Side-chain swaps in a minibinder against a Tremellales nitroreductase domain-containing protein

The target is a nitroreductase domain-containing protein from Tremellales.

Target sequence: MSLIGSIEERRSHYVIDDRCDVEPAEVTALVKKVLRHVPSMFNMQSTRIVVLFGEHHRKLWDLVIGSLGEDILQKRPNVAHEHFSKVIDKLRSLQNGYGTLLFFEDGQTIEEIIEKYPAYRDKFETWSLQSSAIAQYAIWLTFTNLNPRIGMTLQHYYPDREEIGRLWGIPKEWKMTGQMPFGNIVEQPKEKSFKSPDDLVKVFT

Starting minibinder sequence: GEEALERLISVLEEKSGLGAKSALEYFIEIVKDNDLDWVVSVLKKAKNGEASELSDEQLEDAADFIEIAAPILQ

This is the structural model for those sequences.
Amino acid sequence: MSLIGSIEERRSHYVIDDRCDVEPAEVTALVKKVLRHVPSMFNMQSTRIVVLFGEHHRKLWDLVIGSLGEDILQKRPNVAHEHFSKVIDKLRSLQNGYGTLLFFEDGQTIEEIIEKYPAYRDKFETWSLQSSAIAQYAIWLTFTNLNPRIGMTLQHYYPDREEIGRLWGIPKEWKMTGQMPFGNIVEQPKEKSFKSPDDLVKVFT
Amino acid sequence: GEEALERLISVLEEKSGLGAKSALEYFIEIVKDNDLDWVVSVLKKAKNGEASELSDEQLEDAADFIEIAAPILQ
């Protein structure tokens, strides 16, 4: 598939399963290769990725659902539990997938680069998030290009940070920036609308 | 009542970072994409100036729901 074709095809997929014909080692090798070539300001290379398959992937989503349960209990809403069950079902649909990429920015790396360029301290949070977004999109696009039966989405409702740190040895200075569950596409996404490109791009020659 | 409506609008503004009208439009689309018809009904009536058709419980339930679920729905 052409690069432009992949850009046009890439969508968020929420209904997925674990029937992927790709091995964890193949996914991992691809993630490493793409991440190696992601740009960053001052070449700081602050982005970190944890890849979870199988029982680890399922455990992550159990923890995310558990966090939702704790939020419901703490806030004590009057809303019937049936309404939250649809939200839980959405999270369980992601849990049915093949794996999850967890994205982080390494605060230690960022502090080290700030020490070299202290005049830019106020910029590094933005630049770090930009690098993370580039990595997320580059990996997403690469999977779309190489295996269009694999669907991905981006999710920002995180589990308890201390617990995932204990389970997977994640340094405390790594700040989460996204969760990208992926798997075999079960349902195609809804048709989407686009703004006119003429409204988004100004050209001067 | 007005207090319950104001709370709903405040929650929508907080969770979206948008002004009231834009926040309503934003969450109507997100909630509709997630098949949550009861919330869509509440938000549409609030947007269309029909909040008097809603009980305080409906308004507060929608606010509570969005406050908790917004990060998952977005």

All structures and effects described here are computed predictions rather than measurements, and real binding may differ.

Consider Glu2Ser + Leu36Phe in the starting binder, where Glu2 of helix 1 has no steady target contact and the loop residue Leu36 rests on target Lys86. Predicted affinity is sharply lowered, and no reliable complex emerges. An aromatic ring may be too bulky for this loop, although the two swaps cannot be separated.

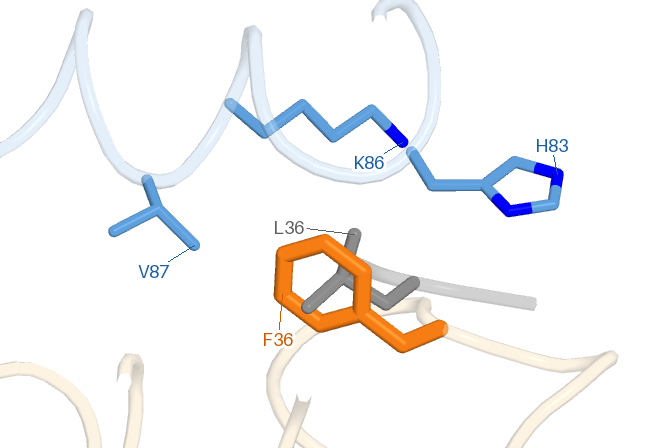
Leu36Phe is shown with target His83, Lys86 and Val87, with the old side chain in gray, the new one in orange and target residues in blue. The close-ups each come from a single predicted structure, whose polar contacts are dashed; some don't hold up in repeat predictions, and the text doesn't count them.

Leu36Val + Phe65Ser alters the same loop residue along with Phe65 of helix 4, which lies against target Phe84 and Val87. Per the model, binding moves steeply downward from the starting design. The binder has no well-defined position, plausibly because a small polar serine cannot cover the hydrophobic surface that phenylalanine buries.

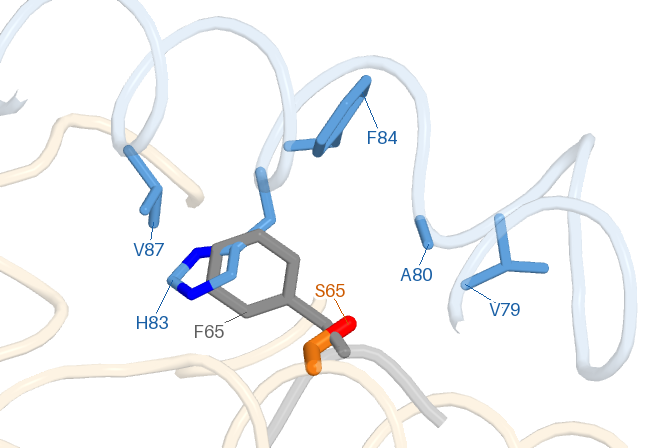
Phe65Ser is shown with target Val79, Ala80, His83, Phe84 and Val87.

It is through Ile68Phe that the binder is next modified, at a helix 4 residue nestled among target Asp71, Ile72, Lys75 and Phe84. Its predicted affinity falls greatly, with no dependable docking. Since both side chains are hydrophobic, the likely difficulty is fitting a larger, rigid ring into this space.

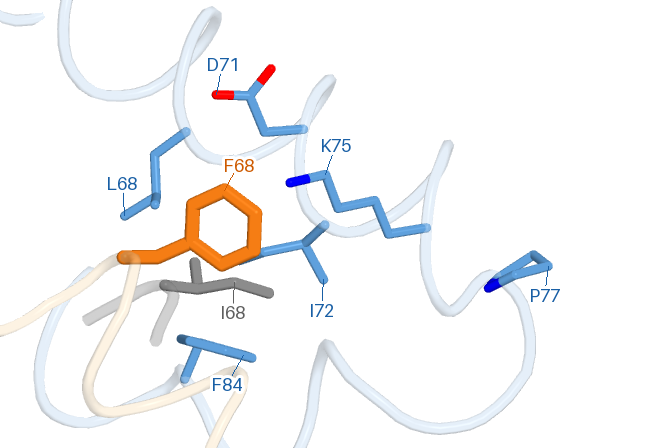
Ile68Phe is shown with target Leu68, Asp71, Ile72, Lys75, Pro77 and Phe84.

The next swap is Asn34Trp, which replaces a helix 2 residue hydrogen-bonded to target Lys90. Modelled binding holds, and the starting design remains the current lead. Tryptophan spreads over target Lys86, Val87 and Lys90, so added packing may roughly repay the lost hydrogen bond.

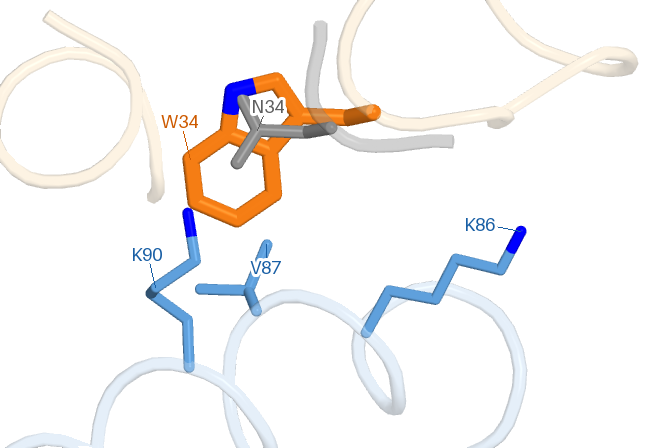
Asn34Trp is shown with target Lys86, Val87 and Lys90.

Val39Ala + Lys44Glu changes two helix 3 residues that lack steady contact with the target. When the pair is introduced, predicted binding is improved, and this variant becomes the current lead. Neither new residue engages the target, but binder Asp35 now leans on target Lys86. A small adjustment of the neighbouring loop could be responsible, though neither swap can be credited alone.

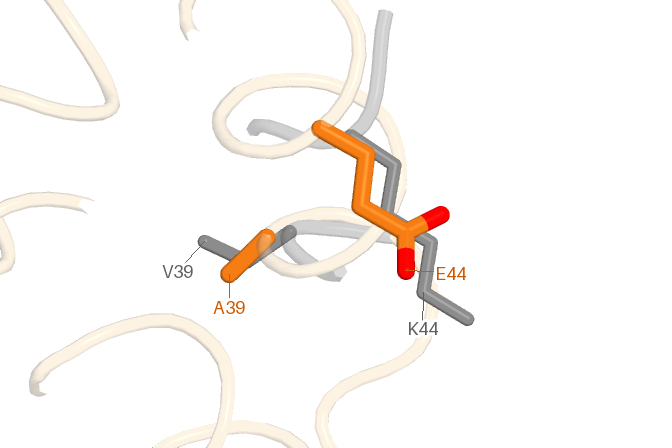
Val39Ala + Lys44Glu is shown, with no target residue near enough to draw.

Asp61Leu + Asp64Leu removes two acids from helix 4, where Asp61 now sits against target His83 and Asp64 grazes target Lys75. This binder is expected to bind far less avidly than the current lead. It cannot be placed reliably, which suggests that this partly polar edge of the site does not suit a pair of bulky hydrophobic side chains.

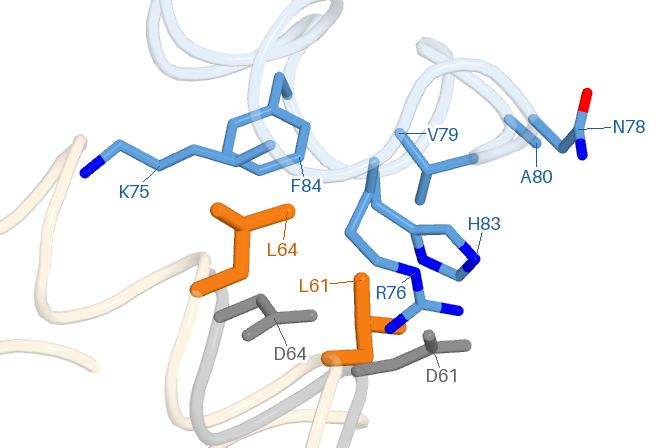
Asp61Leu + Asp64Leu is shown with target Lys75, Arg76, Asn78, Val79, Ala80, His83 and Phe84.

Consider Leu36Val alone, which shortens the loop side chain resting on target Lys86. Relative to the current lead, predicted affinity is raised, and the swap is kept. Valine only brushes target His83 and Lys86. Binder Trp38 gains a hydrogen bond to the backbone of target His83, while binder Asp35 loses its backbone hydrogen bond to target Lys86. The smaller residue may let the loop settle more favorably. This also points to Phe65Ser as the likely liability in the earlier pairing.

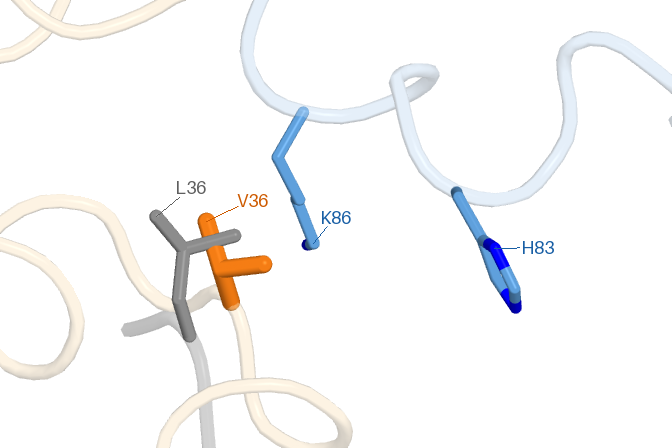
Leu36Val is shown with target His83 and Lys86.

Val31Thr + Ser52Asp affects helix 2 and a loop, at positions with no lasting target contact. Computed binding moves upward, and both swaps are carried forward. The new residues also stay out of the interface, yet binder Pro71 now meets target His156 and binder Leu73 meets target Val87. Any benefit appears indirect, and the contacts do not reveal which swap supplies it.

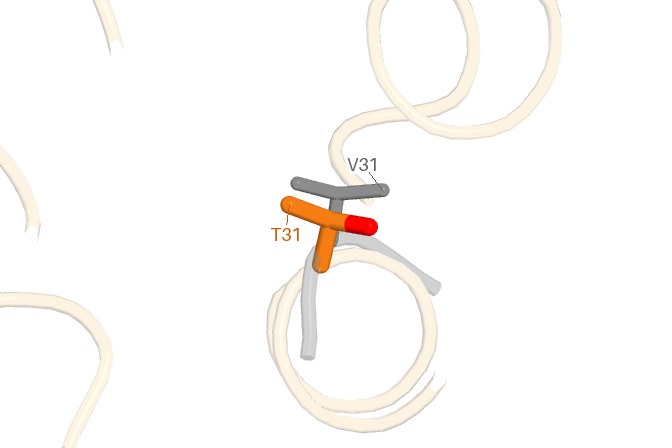
Val31Thr is shown, with no target residue near enough to draw.

The binder is next modified through Arg7Glu + Asp61Ala. Arg7 of helix 1 holds a positive charge near target Lys75, and Asp61 lies against target His83. Predicted affinity rises, making this variant the current lead. Glu7 has no steady contact, and Ala61 lightly touches target Asn78, Val79 and His83. Binder Asp64 gains a hydrogen bond to target Asn78 and binder Ala69 reaches target Phe84, while binder Leu73 eases off target Val87. Relief of charge repulsion and closer seating of helix 4 may both contribute.

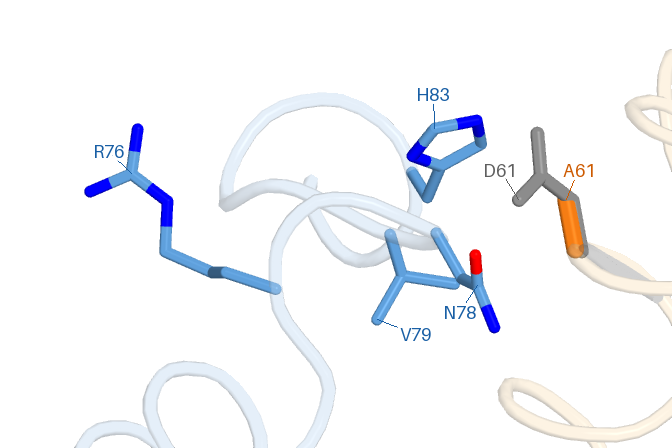
Asp61Ala is shown with target Arg76, Asn78, Val79 and His83.

It is Lys32Tyr that is examined next, at a helix 2 residue that just reaches target Lys190. Modelled binding worsens greatly, and no trustworthy bound arrangement is found. The faint original contact does not explain so large a loss.

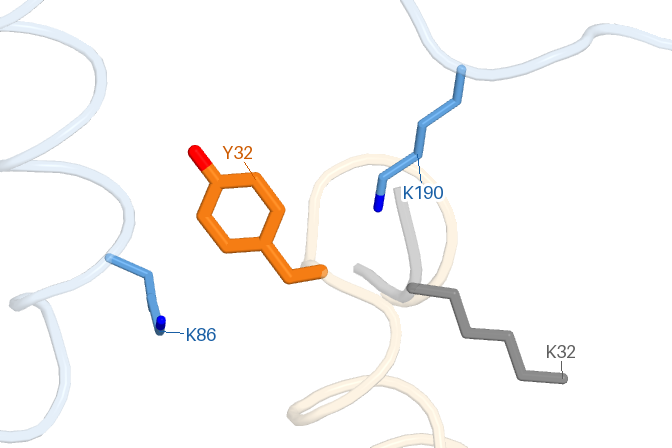
Lys32Tyr is overlaid on the earlier design's pose, with target Lys86 and Lys190.

Ile68Glu puts an acid where binder isoleucine contacts target Asp71, Lys75 and Phe84. When it is introduced into the current lead, predicted binding is severely weakened, leaving no settled complex. Although glutamate could in principle pair with the lysine, burying a charge beside the aspartate and the aromatic ring probably costs more.

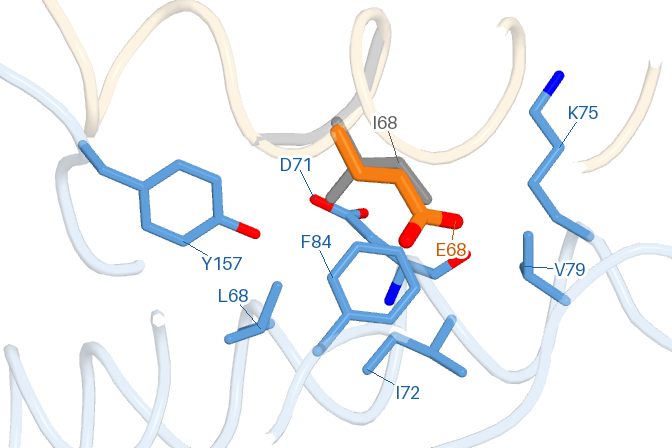
Ile68Glu is overlaid on the earlier design's pose, with target Leu68, Asp71, Ile72, Lys75, Val79, Phe84 and Tyr157.

Glu2Ser + Ala61Asp changes the noncontacting Glu2 and restores aspartate where alanine skims target Asn78, Val79 and His83. This binder is expected to bind less avidly than the current lead. Ser2 makes no steady contact. Asp61 presses on target His83, binder Asp61 and Asp64 form salt bridges with target Arg76, and binder Ile68 meets target Ile72. However, Asp64 loses its hydrogen bond to target Asn78 and its contact with target Val79, and binder Ala69 leaves target Phe84. The salt bridges seem to come with a poorer seating of helix 4, though a contribution from Glu2Ser is not excluded.

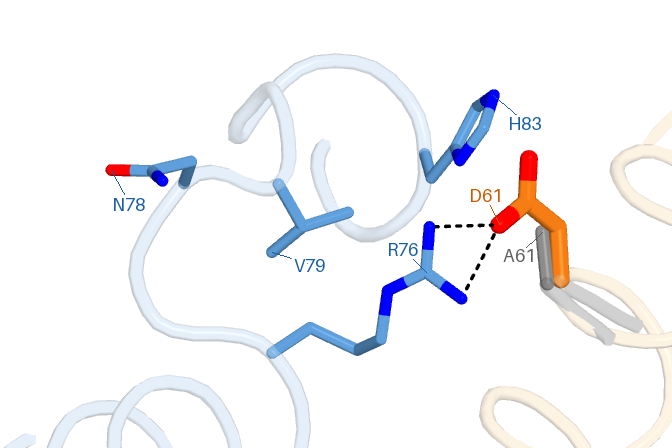
Ala61Asp is shown with target Arg76, Asn78, Val79 and His83.

Consider Val36Leu + Leu73Phe. Binder Val36 lightly contacts target His83 and Lys86, and Leu73, near the end of helix 4, grazes target Val87 and Lys90. Predicted affinity is greatly lowered. Leu36 rests on target Lys86 again, Phe73 lies on target Val87, and the backbone hydrogen bond from binder Asp35 to target Lys86 returns. Meanwhile binder Trp38 loses its hydrogen bond to target His83, and binder Ala69 and Pro71 part from target Phe84 and His156, respectively. Undoing Leu36Val probably accounts for some of the loss, and the larger ring may also displace helix 4.

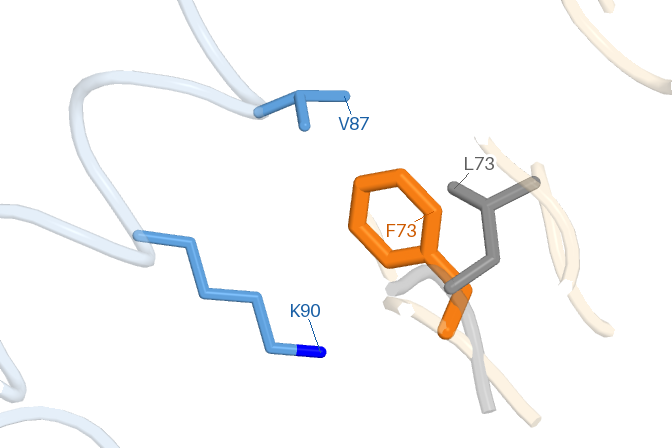
Leu73Phe is shown with target Val87 and Lys90.

Phe65Tyr + Ile72Arg alters two hydrophobic residues of helix 4. Phe65 contacts target His83, Phe84 and Val87, while binder Ile72 sits among target Leu68, Val87, Leu91 and Tyr157 and makes a backbone hydrogen bond to target Lys90. Per the model, binding moves far downward, with no credible placement of the binder. A long, charged arginine in a hydrophobic pocket is the likelier cause, but the added tyrosine hydroxyl may also interfere.

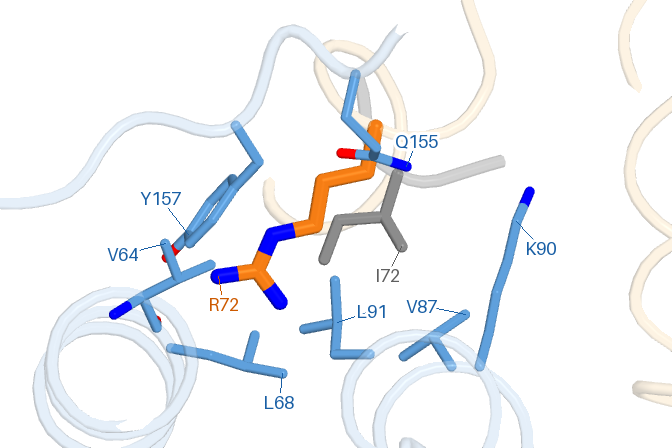
Ile72Arg is overlaid on the earlier design's pose, with target Val64, Leu68, Val87, Lys90, Leu91, Gln155 and Tyr157.

Through Ala20Pro + Gln58Glu, the binder is modified at positions in helices 2 and 4 that have no steady target contact. Its predicted affinity holds steady, and the current lead is retained. Neither new residue engages the target, which may be why so little changes, although binder Ala61 sits more firmly on target His83.

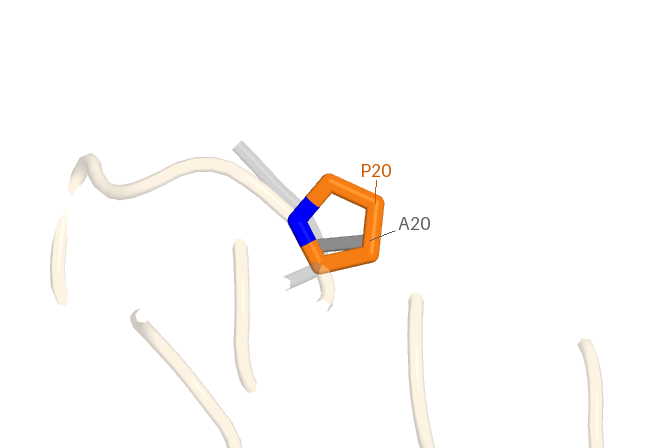
Ala20Pro is shown, with no target residue near enough to draw.

It is Ile9Leu + Lys47Leu that is examined next, at positions in helices 1 and 3 that lie outside the interface. Computed binding worsens sharply, and the complex is no longer well defined. Target contacts offer no explanation, though disturbed packing within the binder is possible.

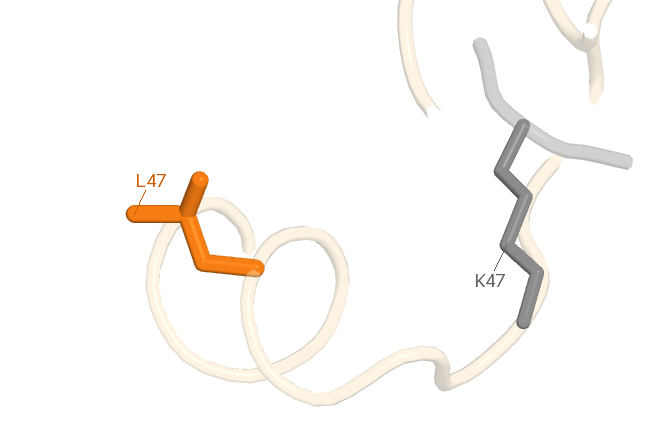
Lys47Leu is overlaid on the earlier design's pose, with no target residue near enough to draw.

The best design overall carries Arg7Glu + Val31Thr + Leu36Val + Val39Ala + Lys44Glu + Ser52Asp + Asp61Ala. It is predicted to bind far better than the starting design, and its interface is modelled with confidence.

Final minibinder sequence: GEEALEELISVLEEKSGLGAKSALEYFIEITKDNDVDWAVSVLEKAKNGEADELSDEQLEAAADFIEIAAPILQ

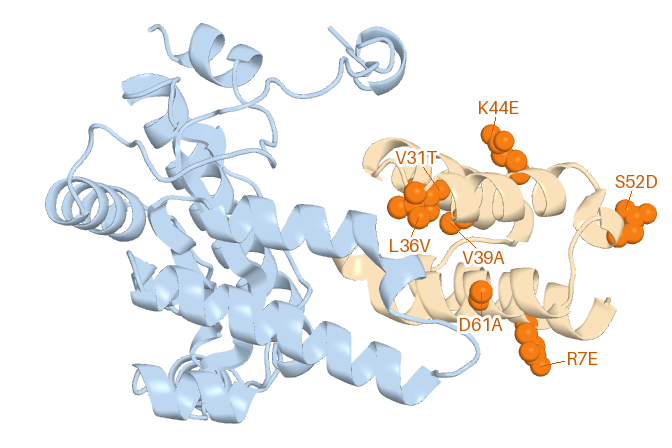
The whole final complex is shown with the target in pale blue, the binder in pale orange and the side chains that differ from the start as orange spheres.

The predictions favor a binder that presents a closely fitted hydrophobic face on helix 4. Binder Phe65 covers target His83, Phe84 and Val87, binder Ile68 and Ala69 adjoin target Phe84, and binder Pro71 meets target His156 and Tyr157. Binder Ile72 fills the pocket formed by target Leu68, Val87, Leu91 and Tyr157. An aromatic ring at position 65 and branched aliphatic side chains at 68 and 72 appear to suit this core.

Around it, the favored design offers polar and acidic groups to a lysine-rich rim. Binder Glu67 and Asp35 form salt bridges with target Lys75 and Lys190, respectively. Hydrogen bonds join binder Asn34 to target Lys90, the backbone of binder Asp33 to target Lys190, binder Asp64 to target Asn78, and binder Trp38 to the backbone of target His83. Binder position 34 also tolerates tryptophan, and position 36 prefers valine to leucine. Alanine at 61 and glutamate at 7 look favorable, though only paired swaps support them.

The predictions disfavor phenylalanine or glutamate at binder position 68 and tyrosine at 32. With the uncertainty of paired swaps, they also argue against serine at 65, arginine at 72, phenylalanine at 36 or 73, and leucines at both 61 and 64. Positions away from the interface need care too, since swaps there can move predicted binding in either direction.